# Shaping an antibody interface against Prp

The target is the ribosomal processing cysteine protease Prp from Lactobacillaceae: MINACLFRKDSRLSGFELSGHADSGEYGQDIVCAAVSVLSINTINSLEKLAGVVLEKELDDLNGGFMKVSVDDSDLDDPKVQLLLESLELGLRDIEISYHEYIHVK

The starting antibody Fv, numbered sequentially along each chain, is: VH: QVQLQESGPGLVKPSQTLSLTCSFSGFSLNSMLYAEGWIRQPSGKGLEWLAHILARVLMNYNPSLKSRLTISKDTSKNQVSLKITSVTAADTAVYFCARIPLLGLSIDSWGQGTLVTVSS VL: DIQMTQSTSSLSASVGDRVTITCRASQSILGNLNWYQQKPGKAVKLLIYWADKLESGVPSRFSGSGSGTDYTLTISSLQQEDFATYFCQQLNFFSSTFGQGTKLEIK

Structure prediction before any mutation:
């Protein structure tokens, strides 16, 4: 089960957290893991490359099953930042609709 | 510290299948943040990308070799494997496994390589 | 299929020289370009990713630049330990291609 949590400050998206493992054996879980990985990584890369923001990142290298990303308060009013984070939320919730057994979005 | 260790047969006869395994230590293959791959280098020649895999289902292959290649990942054994079917002398090379952080999309860790010779 | 070309196969330079190694892609690769250093008997080392980002622990004399199809690696003041072969690489989620390499010989 993958858990995705979107963080907010005053109705603005401020970051996200992903946790959980890609368990072996189930095709639907492997697809969800790949989709979440591509969506989340592309969002981080787009924030840094296209929006030019510096992100706070916390990673669990031992398990590889935890990532927390935070946008500095000074960047939250940037329309590019909000659009990219809203795009991530849209994609994650669309995956949850079809694959609710494998991902939970809060 | 992440370590990658290739294991292979050393010598393979033409027309046989070459099987390679890469064992990871200090790193879990259960990560959403990394892909893993294989590169080869014939003696005195350049590097050739063979394949990489993300989440056991996103397998990408060198188009010129795609019909002969299979990459797989076993997270319970913390191993990535490559098979090359119908080998010829042109498949003689040092084979490297690789870790690919998806943040930045580069190879940040390489194995030391294992020589595979295809000979009668 | 994306091809990567390093037009110079071998380059000679002296310690202290500024050295530039070039790499050309057959189509635009959107800055998804890495540089690696290979020395005999040593593991291959990442130098530069995303065309111009220096990998942690790599000396600041190394830099990358370029966009679209044309990319360069620069060593601002060549050191004795910089004798190696240098490879460029295109890498994204779905594919990768290496250049054929440029051997740097120090005299």
């Amino acid at each position: 089960m993958i858990n995705a949590c979107l963080f907010r400050k005053d109705s603005r998206l401020s970051g996200f957290e992903l946790s959980g493992h890609a368990d072996s054996g189930e095709y639907g879980q492997d697809i969800v893991c790949a989709a979440v990985s591509v969506l989340s990584i592309n969002t981080i890369n787009s924030l840094e490359k296209l929006a030019g923001v510096v992100l706070e990142k916390e990673l669990d290298d031992l398990n590889g099953g935890f990532m927390k990303v935070s946008v500095d308060d000074s960047d939250l009013d940037d329309p590019k930042v909000q659009l990219l984070l809203e795009s991530l939320e849209l994609g994650l919730r669309d995956i949850e609709i079809s694959y609710h057994e494998y991902i939970h979005v809060k | 510290q992440v370590q990658l260790q290739e294991s292979g047969p050393g010598l393979v006869k033409p027309s046989q299948t070459l099987s390679l395994t890469c064992s990871f230590s200090g790193f879990s293959l259960n990560s959403m943040l990394y892909a893993e791959g294989w590169i080869r280098q014939p003696s005195g020649k350049g590097l050739e990308w063979l394949a990489h895999i993300l989440a056991r289902v996103l397998m990408n292959y060198n188009p010129s070799l795609k019909s002969r290649l299979t990459i797989s990942k076993d997270t319970s054994k913390n191993q990535v494997s490559l098979k090359i079917t119908s080998v010829t002398a042109a498949d003689t090379a040092v084979y490297f496994c690789a870790r690919i952080p998806l943040l930045g999309l580069s190879i940040d860790s390489w194995g030391q390589g294992t020589l595979v010779t295809v000979s009668s | 299929d994306i091809q990567m070309t390093q037009s110079t196969s071998s380059l000679s330079a002296s310690v202290g020289d500024r050295v530039t190694i070039t790499c050309r892609a057959s189509q635009s690769i959107l800055g998804n370009l890495n540089w690696y250093q290979q020395k005999p008997g040593k593991a291959v080392k990442l130098l530069i990713y995303w065309a111009d980002k220096l990998e942690s622990g790599v000396p600041s004399r190394f830099s990358g630049s370029g966009s679209g199809t044309d990319y360069t690696l620069t060593i601002s003041s060549l050191q004795q330990e910089d004798f190696a072969t240098y490879f460029c690489q295109q890498l994204n989620f779905f594919s990768s291609t290496f250049g054929q390499g440029t051997k740097l010989e120090i005299k």

All structures here are predicted, and every change in binding is a model's estimate rather than a measurement.

## Heavy CDR-H1 and CDR-H2

The first candidate carries heavy p.Leu33Ile and p.Gly104Gln, and its predicted affinity is essentially unchanged. Heavy Ile33, in CDR-H1, rests against target Leu59 and Met67 just as leucine does. In CDR-H3, heavy Gly104 grazes target Asn45, while glutamine finds no lasting partner. The starting design remains the parent, the best design so far, on which the next candidate is built.

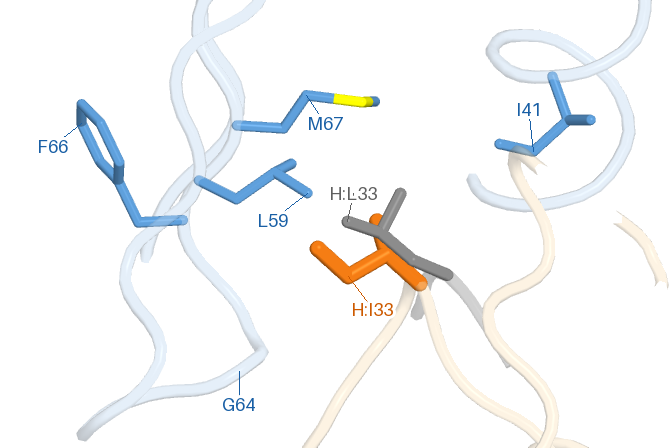
Heavy p.Leu33Ile, with the old side chain gray, the new one orange, and target residues including Ile41, Leu59 and Met67 blue. These views use one predicted model apiece and draw its polar contacts as dashes; the description keeps to bonds found in a majority of the models.

Pairing heavy p.Met32Leu with light p.Asn32Gln is computed to be neutral. Heavy Leu32 keeps the contact with target Cys33 and the backbone hydrogen bond to Ser37 but no longer reaches Ile2. Light Gln32, in CDR-L1, gives up a marginal contact with target Lys49. Neither substitution is kept.

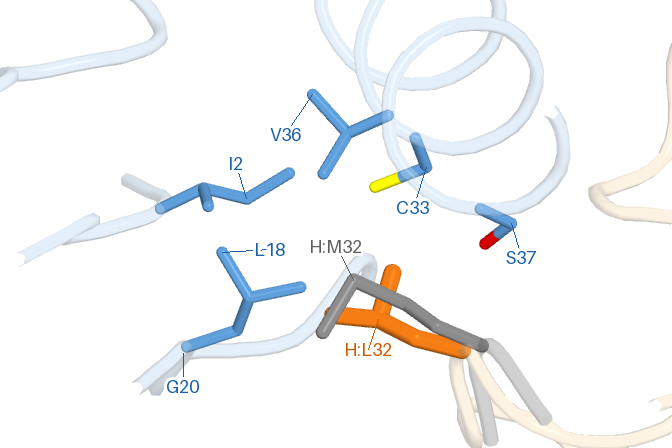
Heavy p.Met32Leu beside target Ile2, Cys33 and Ser37.

With heavy p.Met32Phe, p.Leu33Ile and p.Ala55Phe, the modelled interface improves. Heavy Phe32 leaves target Ile2 and Cys33 to lie among Leu18, His21, Ser37, Gly65, Phe66 and Met67, and heavy Ile33 adds target Ile41. In CDR-H2, where alanine meets target Cys33 and Ala34, heavy Phe55 stretches along the helix over Ala34, Ser37, Val38 and Ile41. The rings probably bury more nonpolar surface, although no substitution can be credited alone. This candidate becomes the parent.

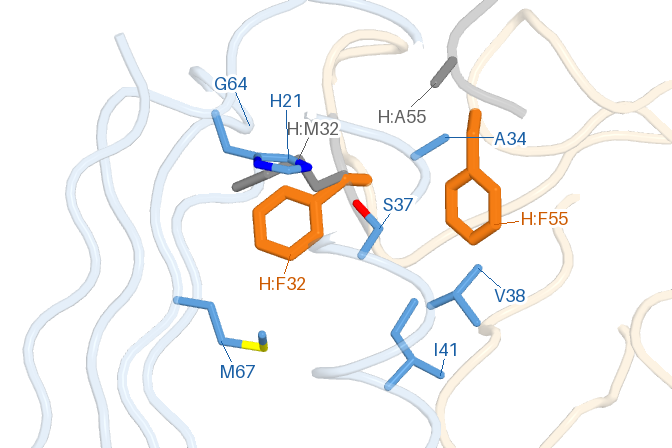
Heavy p.Met32Phe and p.Ala55Phe with target His21, Ser37, Val38, Ile41 and Met67.

Heavy p.Asn30Asp, p.Phe32Met and p.Phe55Tyr together lower predicted affinity. Heavy Asp30 settles against target Asp23, which asparagine only skims, bringing like charges together. Heavy Met32 reaches target Ile2 and Leu18 but misses Gly65 through Met67, and heavy Tyr55 slides from target Val38 and Ile41 toward Cys33. Repulsion and thinner packing may both contribute, and the parent stands.

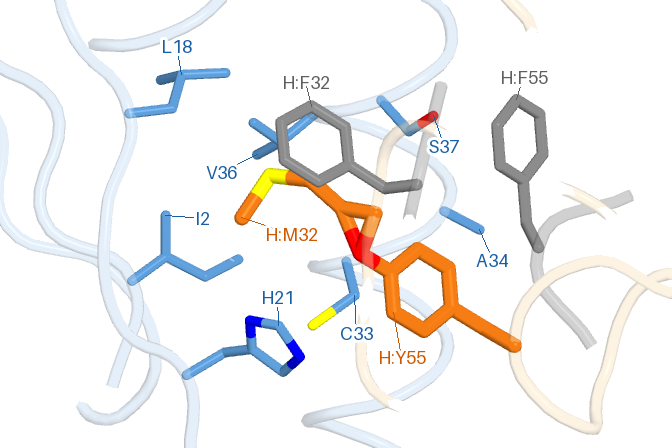
Heavy p.Phe32Met and p.Phe55Tyr near target Ile2, Leu18, Cys33 and Ala34.

## Loops around the central target helix

The predicted effect of heavy p.Ser28Phe, p.Tyr34Phe and p.Leu103Thr is negative. Heavy Phe28 covers target Leu62 through Gly64 but lacks serine's backbone hydrogen bond to Asp61, against which heavy Phe34 now rests. Heavy Leu103 spans target Ile41, Ile44 and Lys57, whereas the shorter, more polar threonine retains only Ile44. None is carried forward.

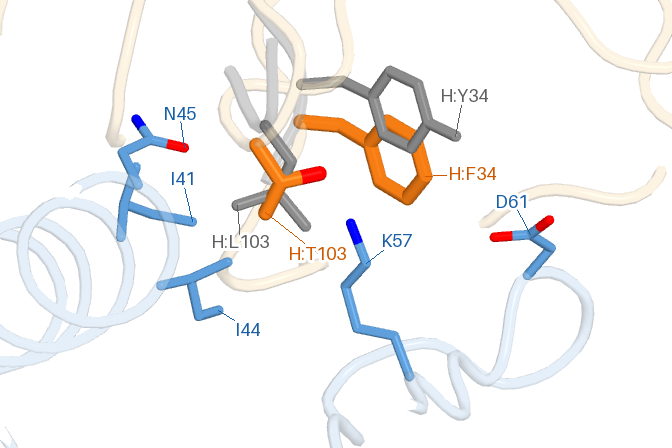
Heavy p.Leu103Thr and p.Tyr34Phe with target Ile41, Ile44, Lys57 and Asp61.

A candidate with heavy p.Phe32Asn, heavy p.Tyr34Asn and light p.Trp50His is expected to be a weaker binder. Heavy Asn32 trades the ring's broad packing for a hydrogen bond to the target His21 backbone, plausibly a poor exchange in nonpolar surroundings. Heavy position 34 stays marginal. In CDR-L2, light His50 keeps target Lys49 but loses Asn45 and Glu48. The parent is retained.

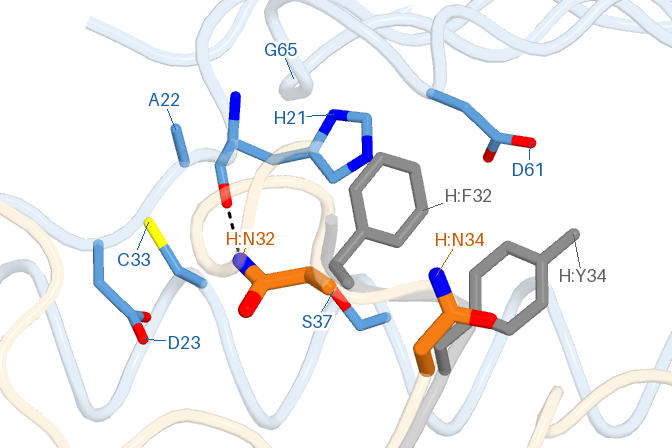
Heavy p.Phe32Asn and p.Tyr34Asn near target His21, Ser37 and Asp61.

Introducing heavy p.Phe27Tyr, heavy p.Arg56Tyr and light p.Trp50Tyr is computed to be unfavorable. Heavy Arg56 forms salt bridges with target Asp23 and Asp30, while uncharged tyrosine merely leans on Asp30. Light Tyr50, like histidine, holds only target Lys49, and heavy position 27 remains peripheral. Lost charge pairing is a likely cost, and the candidate is dropped.

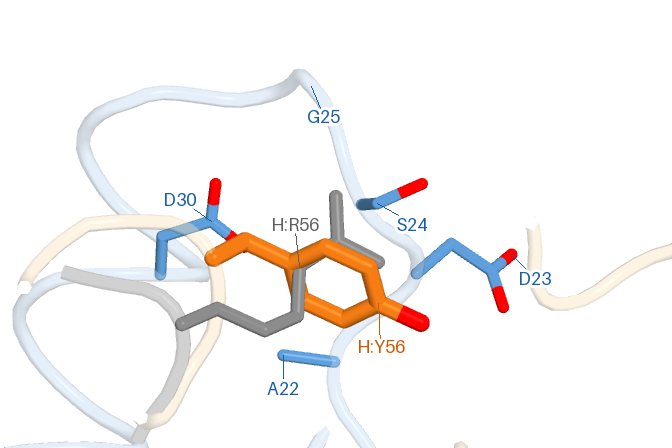
Heavy p.Arg56Tyr beside target Asp23 and Asp30.

With heavy p.Phe55Tyr, p.Leu102Asn and p.Leu103Asn, predicted affinity is much lower. The complex cannot be modelled reliably, so the new contacts are unknown. In the parent, which stays, all three side chains touch target Ile41, suggesting that added polarity suits this patch poorly.

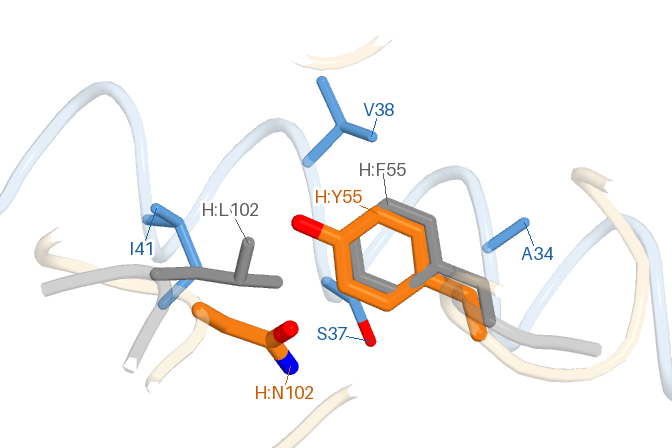
Heavy p.Phe55Tyr and p.Leu102Asn with target Ala34, Ser37, Val38 and Ile41.

## Heavy CDR-H3 and the other heavy loops

Heavy p.Gly104Lys and p.Leu105Arg have a positive predicted effect. Their own contacts explain little: a faint touch on target Asn45 passes from heavy position 104 to 105. Farther away, heavy Asn30 gains a backbone hydrogen bond with target Gly65, heavy Phe27 settles on target Asp61, and heavy Phe32 gains target Ile2 while losing packing on His21, Ser37 and Met67. Both substitutions enter the parent.

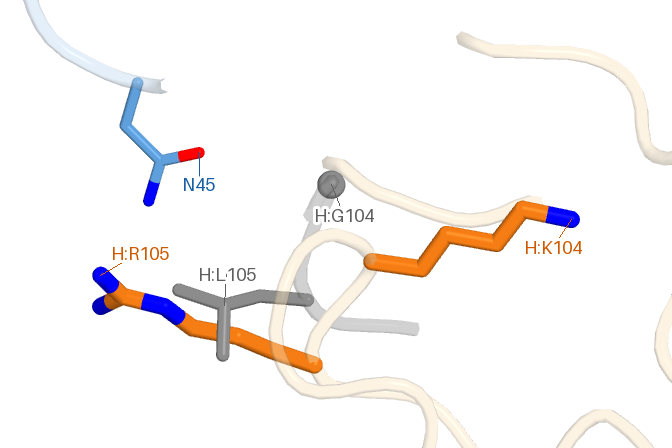
Heavy p.Leu105Arg and p.Gly104Lys near target Asn45.

After heavy p.Phe27Ala and p.Leu102Asn, the modelled interface deteriorates sharply. Heavy Ala27 scarcely reaches target Asp61, where the ring lies in the parent. Heavy Asn102 still meets target Ile41, but sets an amide against hydrocarbon. CDR-H1 also loses backbone hydrogen bonds to target Gly65 and Ser37, so the loop may be seated less well. Both substitutions are discarded.

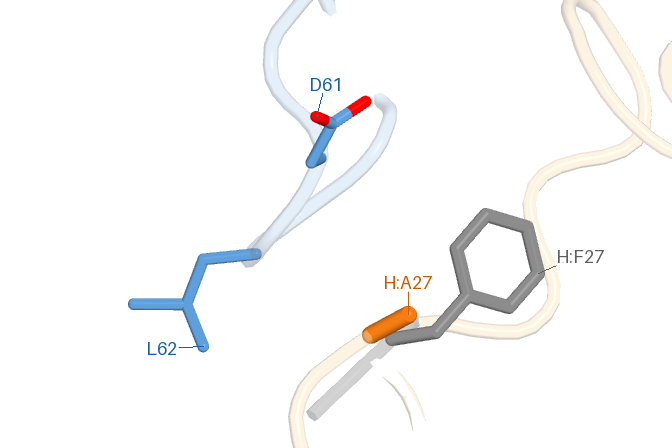
Heavy p.Phe27Ala beside target Asp61 and Leu62.

Combining heavy p.Asn30Gln, p.Ile33Phe and p.Tyr34Glu gives a lower predicted affinity. Heavy Gln30 exchanges hydrogen bonds with target His21 and Gly65 for bonding to the Asn63 backbone. Heavy Phe33 swaps target Leu59 for Leu18, which heavy Phe32 loses, as if the rings compete for room. Heavy Glu34 places a negative charge near target Asp61. The parent stays.

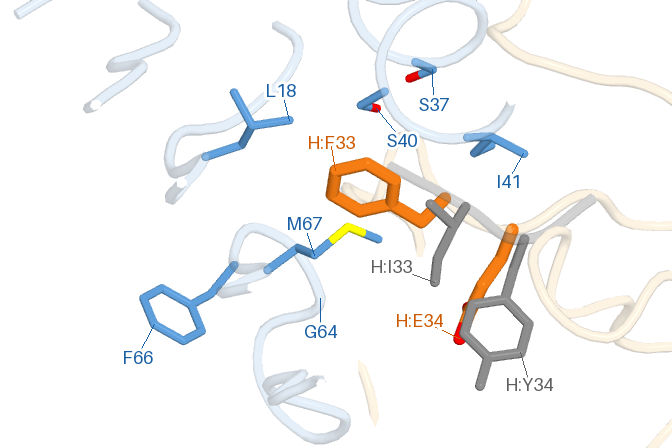
Heavy p.Ile33Phe and p.Tyr34Glu with target Leu18, Ile41 and Met67.

Heavy p.Ser28Gly with p.Phe55Met is computed to be strongly unfavorable. The backbone hydrogen bond from heavy position 28 moves from target Asp61 to Leu62. Heavy Met55 retreats to target Cys33 and Ala34, leaving Ser37 and Val38. Both new residues are more flexible and may position their loops less firmly. Neither is adopted.

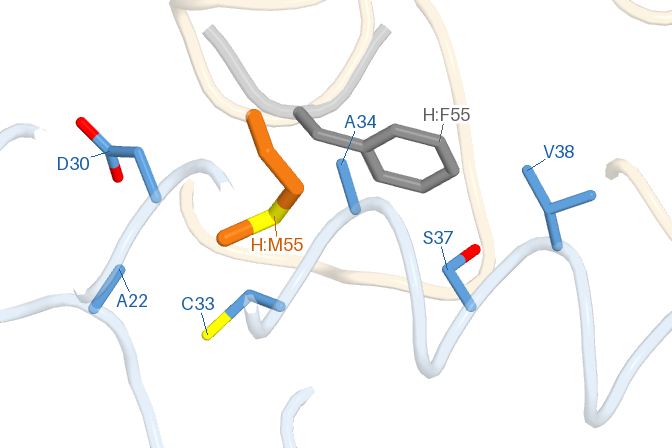
Heavy p.Phe55Met against target Cys33, Ala34, Ser37 and Val38.

For heavy p.Tyr34Phe, p.Arg99Lys and p.Leu103Trp, the predicted effect is negative. Heavy positions 34 and 99 lose only glancing contacts with target Asp61. Heavy Trp103 gains target Leu59 and a backbone hydrogen bond to Asn45 but abandons Ile41 and Ile44, perhaps because the indole cannot fit where leucine does. The parent is unchanged.

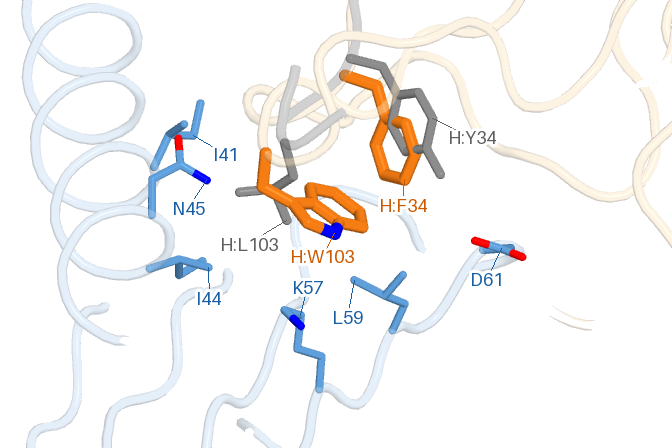
Heavy p.Leu103Trp and p.Tyr34Phe among target Ile41, Ile44, Lys57 and Leu59.

## The rim and the hydrophobic center

The candidate bearing heavy p.Met59Pro, heavy p.Pro101Asp and light p.Lys53Asn is expected to be a stronger binder. Neither heavy position holds a steady target contact before or after, and light Asn53 only brushes target Lys49. Elsewhere, heavy Leu103 gains a backbone hydrogen bond to target Asn45. Altered loop shape or less positive charge near target Lys49 could help, but the contacts do not settle the cause. This becomes the parent.

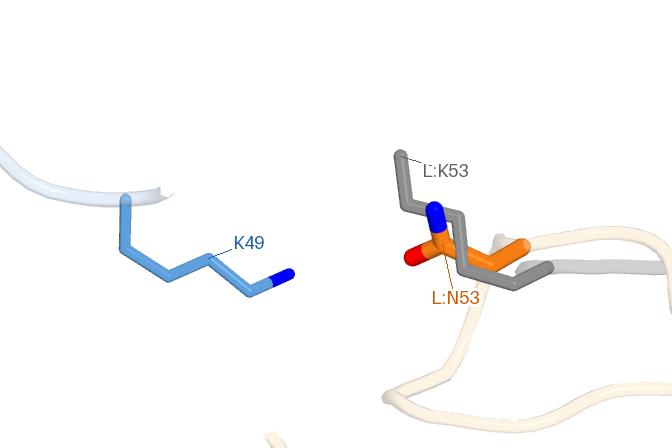
Light p.Lys53Asn beside target Lys49.

Heavy p.Phe32Met, p.Ile33Leu and p.Phe55Leu make predicted affinity far lower. Heavy Met32 holds only target Ser37, giving up the ring's contacts with Ile2, Leu18, Ser19 and Gly65 through Met67. Heavy Leu33 loses target Ile41, and heavy Leu55 shifts from target Ser37 to Cys33. All the replacements are nonpolar, so shape and size appear to matter beyond hydrophobicity. None is kept.

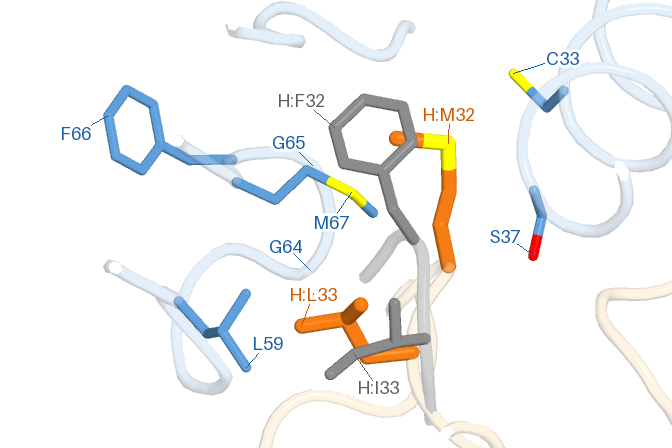
Heavy p.Phe32Met and p.Ile33Leu with target Ser37, Leu59, Phe66 and Met67.

With heavy p.Asn30Arg, heavy p.Leu103Phe and light p.Trp50Asp, the modelled interface deteriorates greatly. Salt bridges form from heavy Arg30 to target Asp23 and from light Asp50 to target Lys49. However, heavy position 30 loses its hydrogen bonds to target Ala22 and Gly65, and heavy Phe103 keeps leucine's packing partners but not its bond to target Asn45. The charge pairs apparently fail to compensate, and the parent stands.

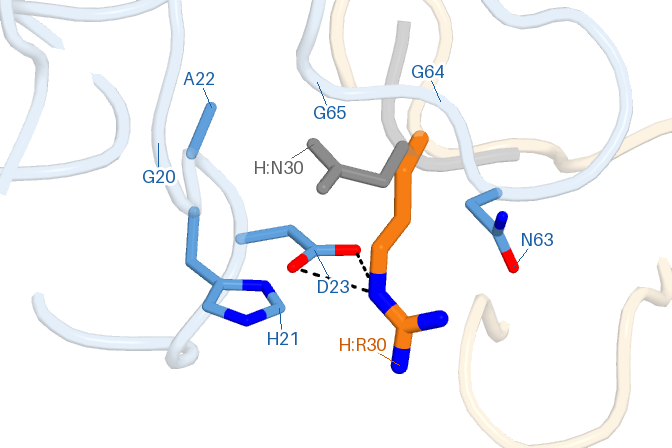
Heavy p.Asn30Arg near target Ala22, Asp23 and Gly65.

The set of heavy p.Ile33Thr, p.Leu103Ile and p.Arg105Asn is computed to be unfavorable. Heavy Thr33 loses target Leu59, and heavy Ile103 keeps only target Ile44. Heavy Asn105 lacks the hydrogen bond that arginine makes to target Asn45 in this parent. Shorter reach may be the common cause, and the candidate is set aside.

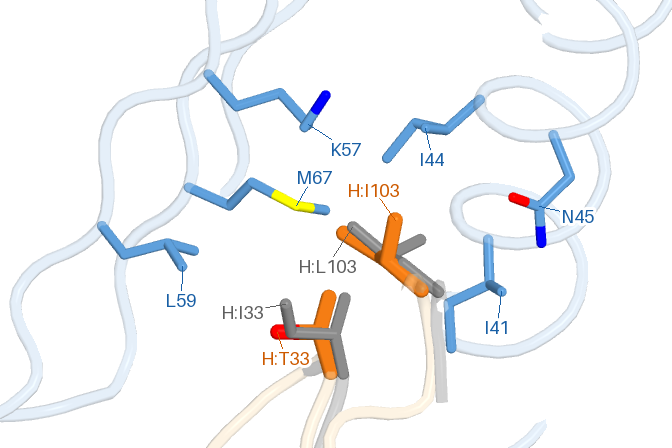
Heavy p.Leu103Ile and p.Ile33Thr with target Ile41, Ile44, Leu59 and Met67.

Heavy p.Phe27Thr, heavy p.Arg105Leu and light p.Phe93Leu have a negative predicted effect. Heavy Thr27 only grazes target Asp61, and heavy Leu105 has no polar group to offer target Asn45. In CDR-L3, light Phe93 covers target Val38 and Ile41, while leucine hardly reaches Val38. The smaller side chains seem to loosen the rim, and the parent is retained.

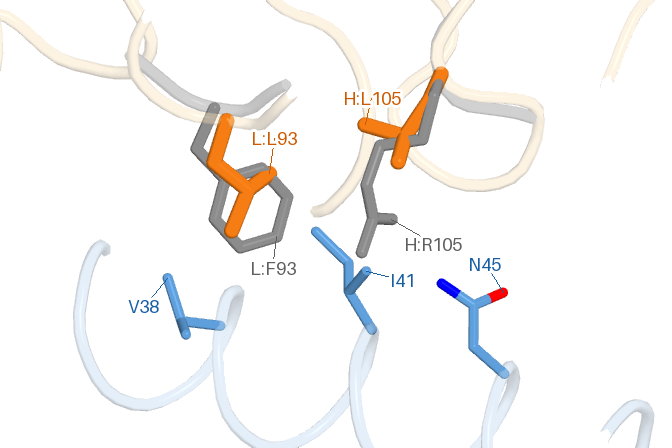
Light p.Phe93Leu and heavy p.Arg105Leu near target Val38, Ile41 and Asn45.

## The whole interface

The best design carries heavy p.Met32Phe, p.Leu33Ile, p.Ala55Phe, p.Met59Pro, p.Pro101Asp, p.Gly104Lys and p.Leu105Arg, plus light p.Lys53Asn. Its interface is modelled with confidence, and it is expected to be a much stronger binder than the starting Fv.

Its sequence is: VH: QVQLQESGPGLVKPSQTLSLTCSFSGFSLNSFIYAEGWIRQPSGKGLEWLAHILFRVLPNYNPSLKSRLTISKDTSKNQVSLKITSVTAADTAVYFCARIDLLKRSIDSWGQGTLVTVSS VL: DIQMTQSTSSLSASVGDRVTITCRASQSILGNLNWYQQKPGKAVKLLIYWADNLESGVPSRFSGSGSGTDYTLTISSLQQEDFATYFCQQLNFFSSTFGQGTKLEIK

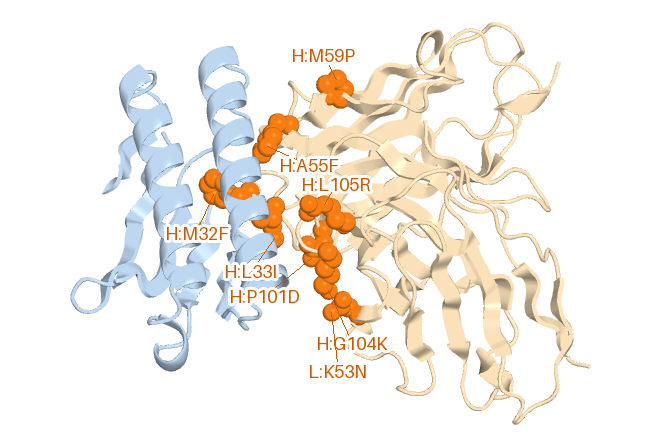
The final complex, with the target pale blue, the binder pale orange, and side chains that differ from the start as orange spheres.

For Prp, the predictions favor a closely fitted nonpolar center. That means phenylalanine at heavy 32 against target Leu18, Phe66 and Met67, a branched aliphatic residue at heavy 33, and phenylalanine at heavy 55 along the helix. Heavy Leu102, heavy Leu103 and light Phe93 gather around target Ile41.

At the rim, they favor heavy Ser28 and Asn30 for hydrogen bonds to the target backbone, heavy Arg56 near target Asp23 and Asp30, and heavy Arg105 within reach of target Asn45. The rings of heavy Phe27 and light Trp50 cover target Asp61 and Lys49, respectively. Positions with little direct contact are also worth varying.

The predictions argue against polar residues in the center, reshaping heavy Leu103, acidic side chains beside target Asp23 or Asp61, and salt bridges gained at the expense of packing and backbone hydrogen bonds. Because every candidate combines substitutions, each single-position preference remains an inference.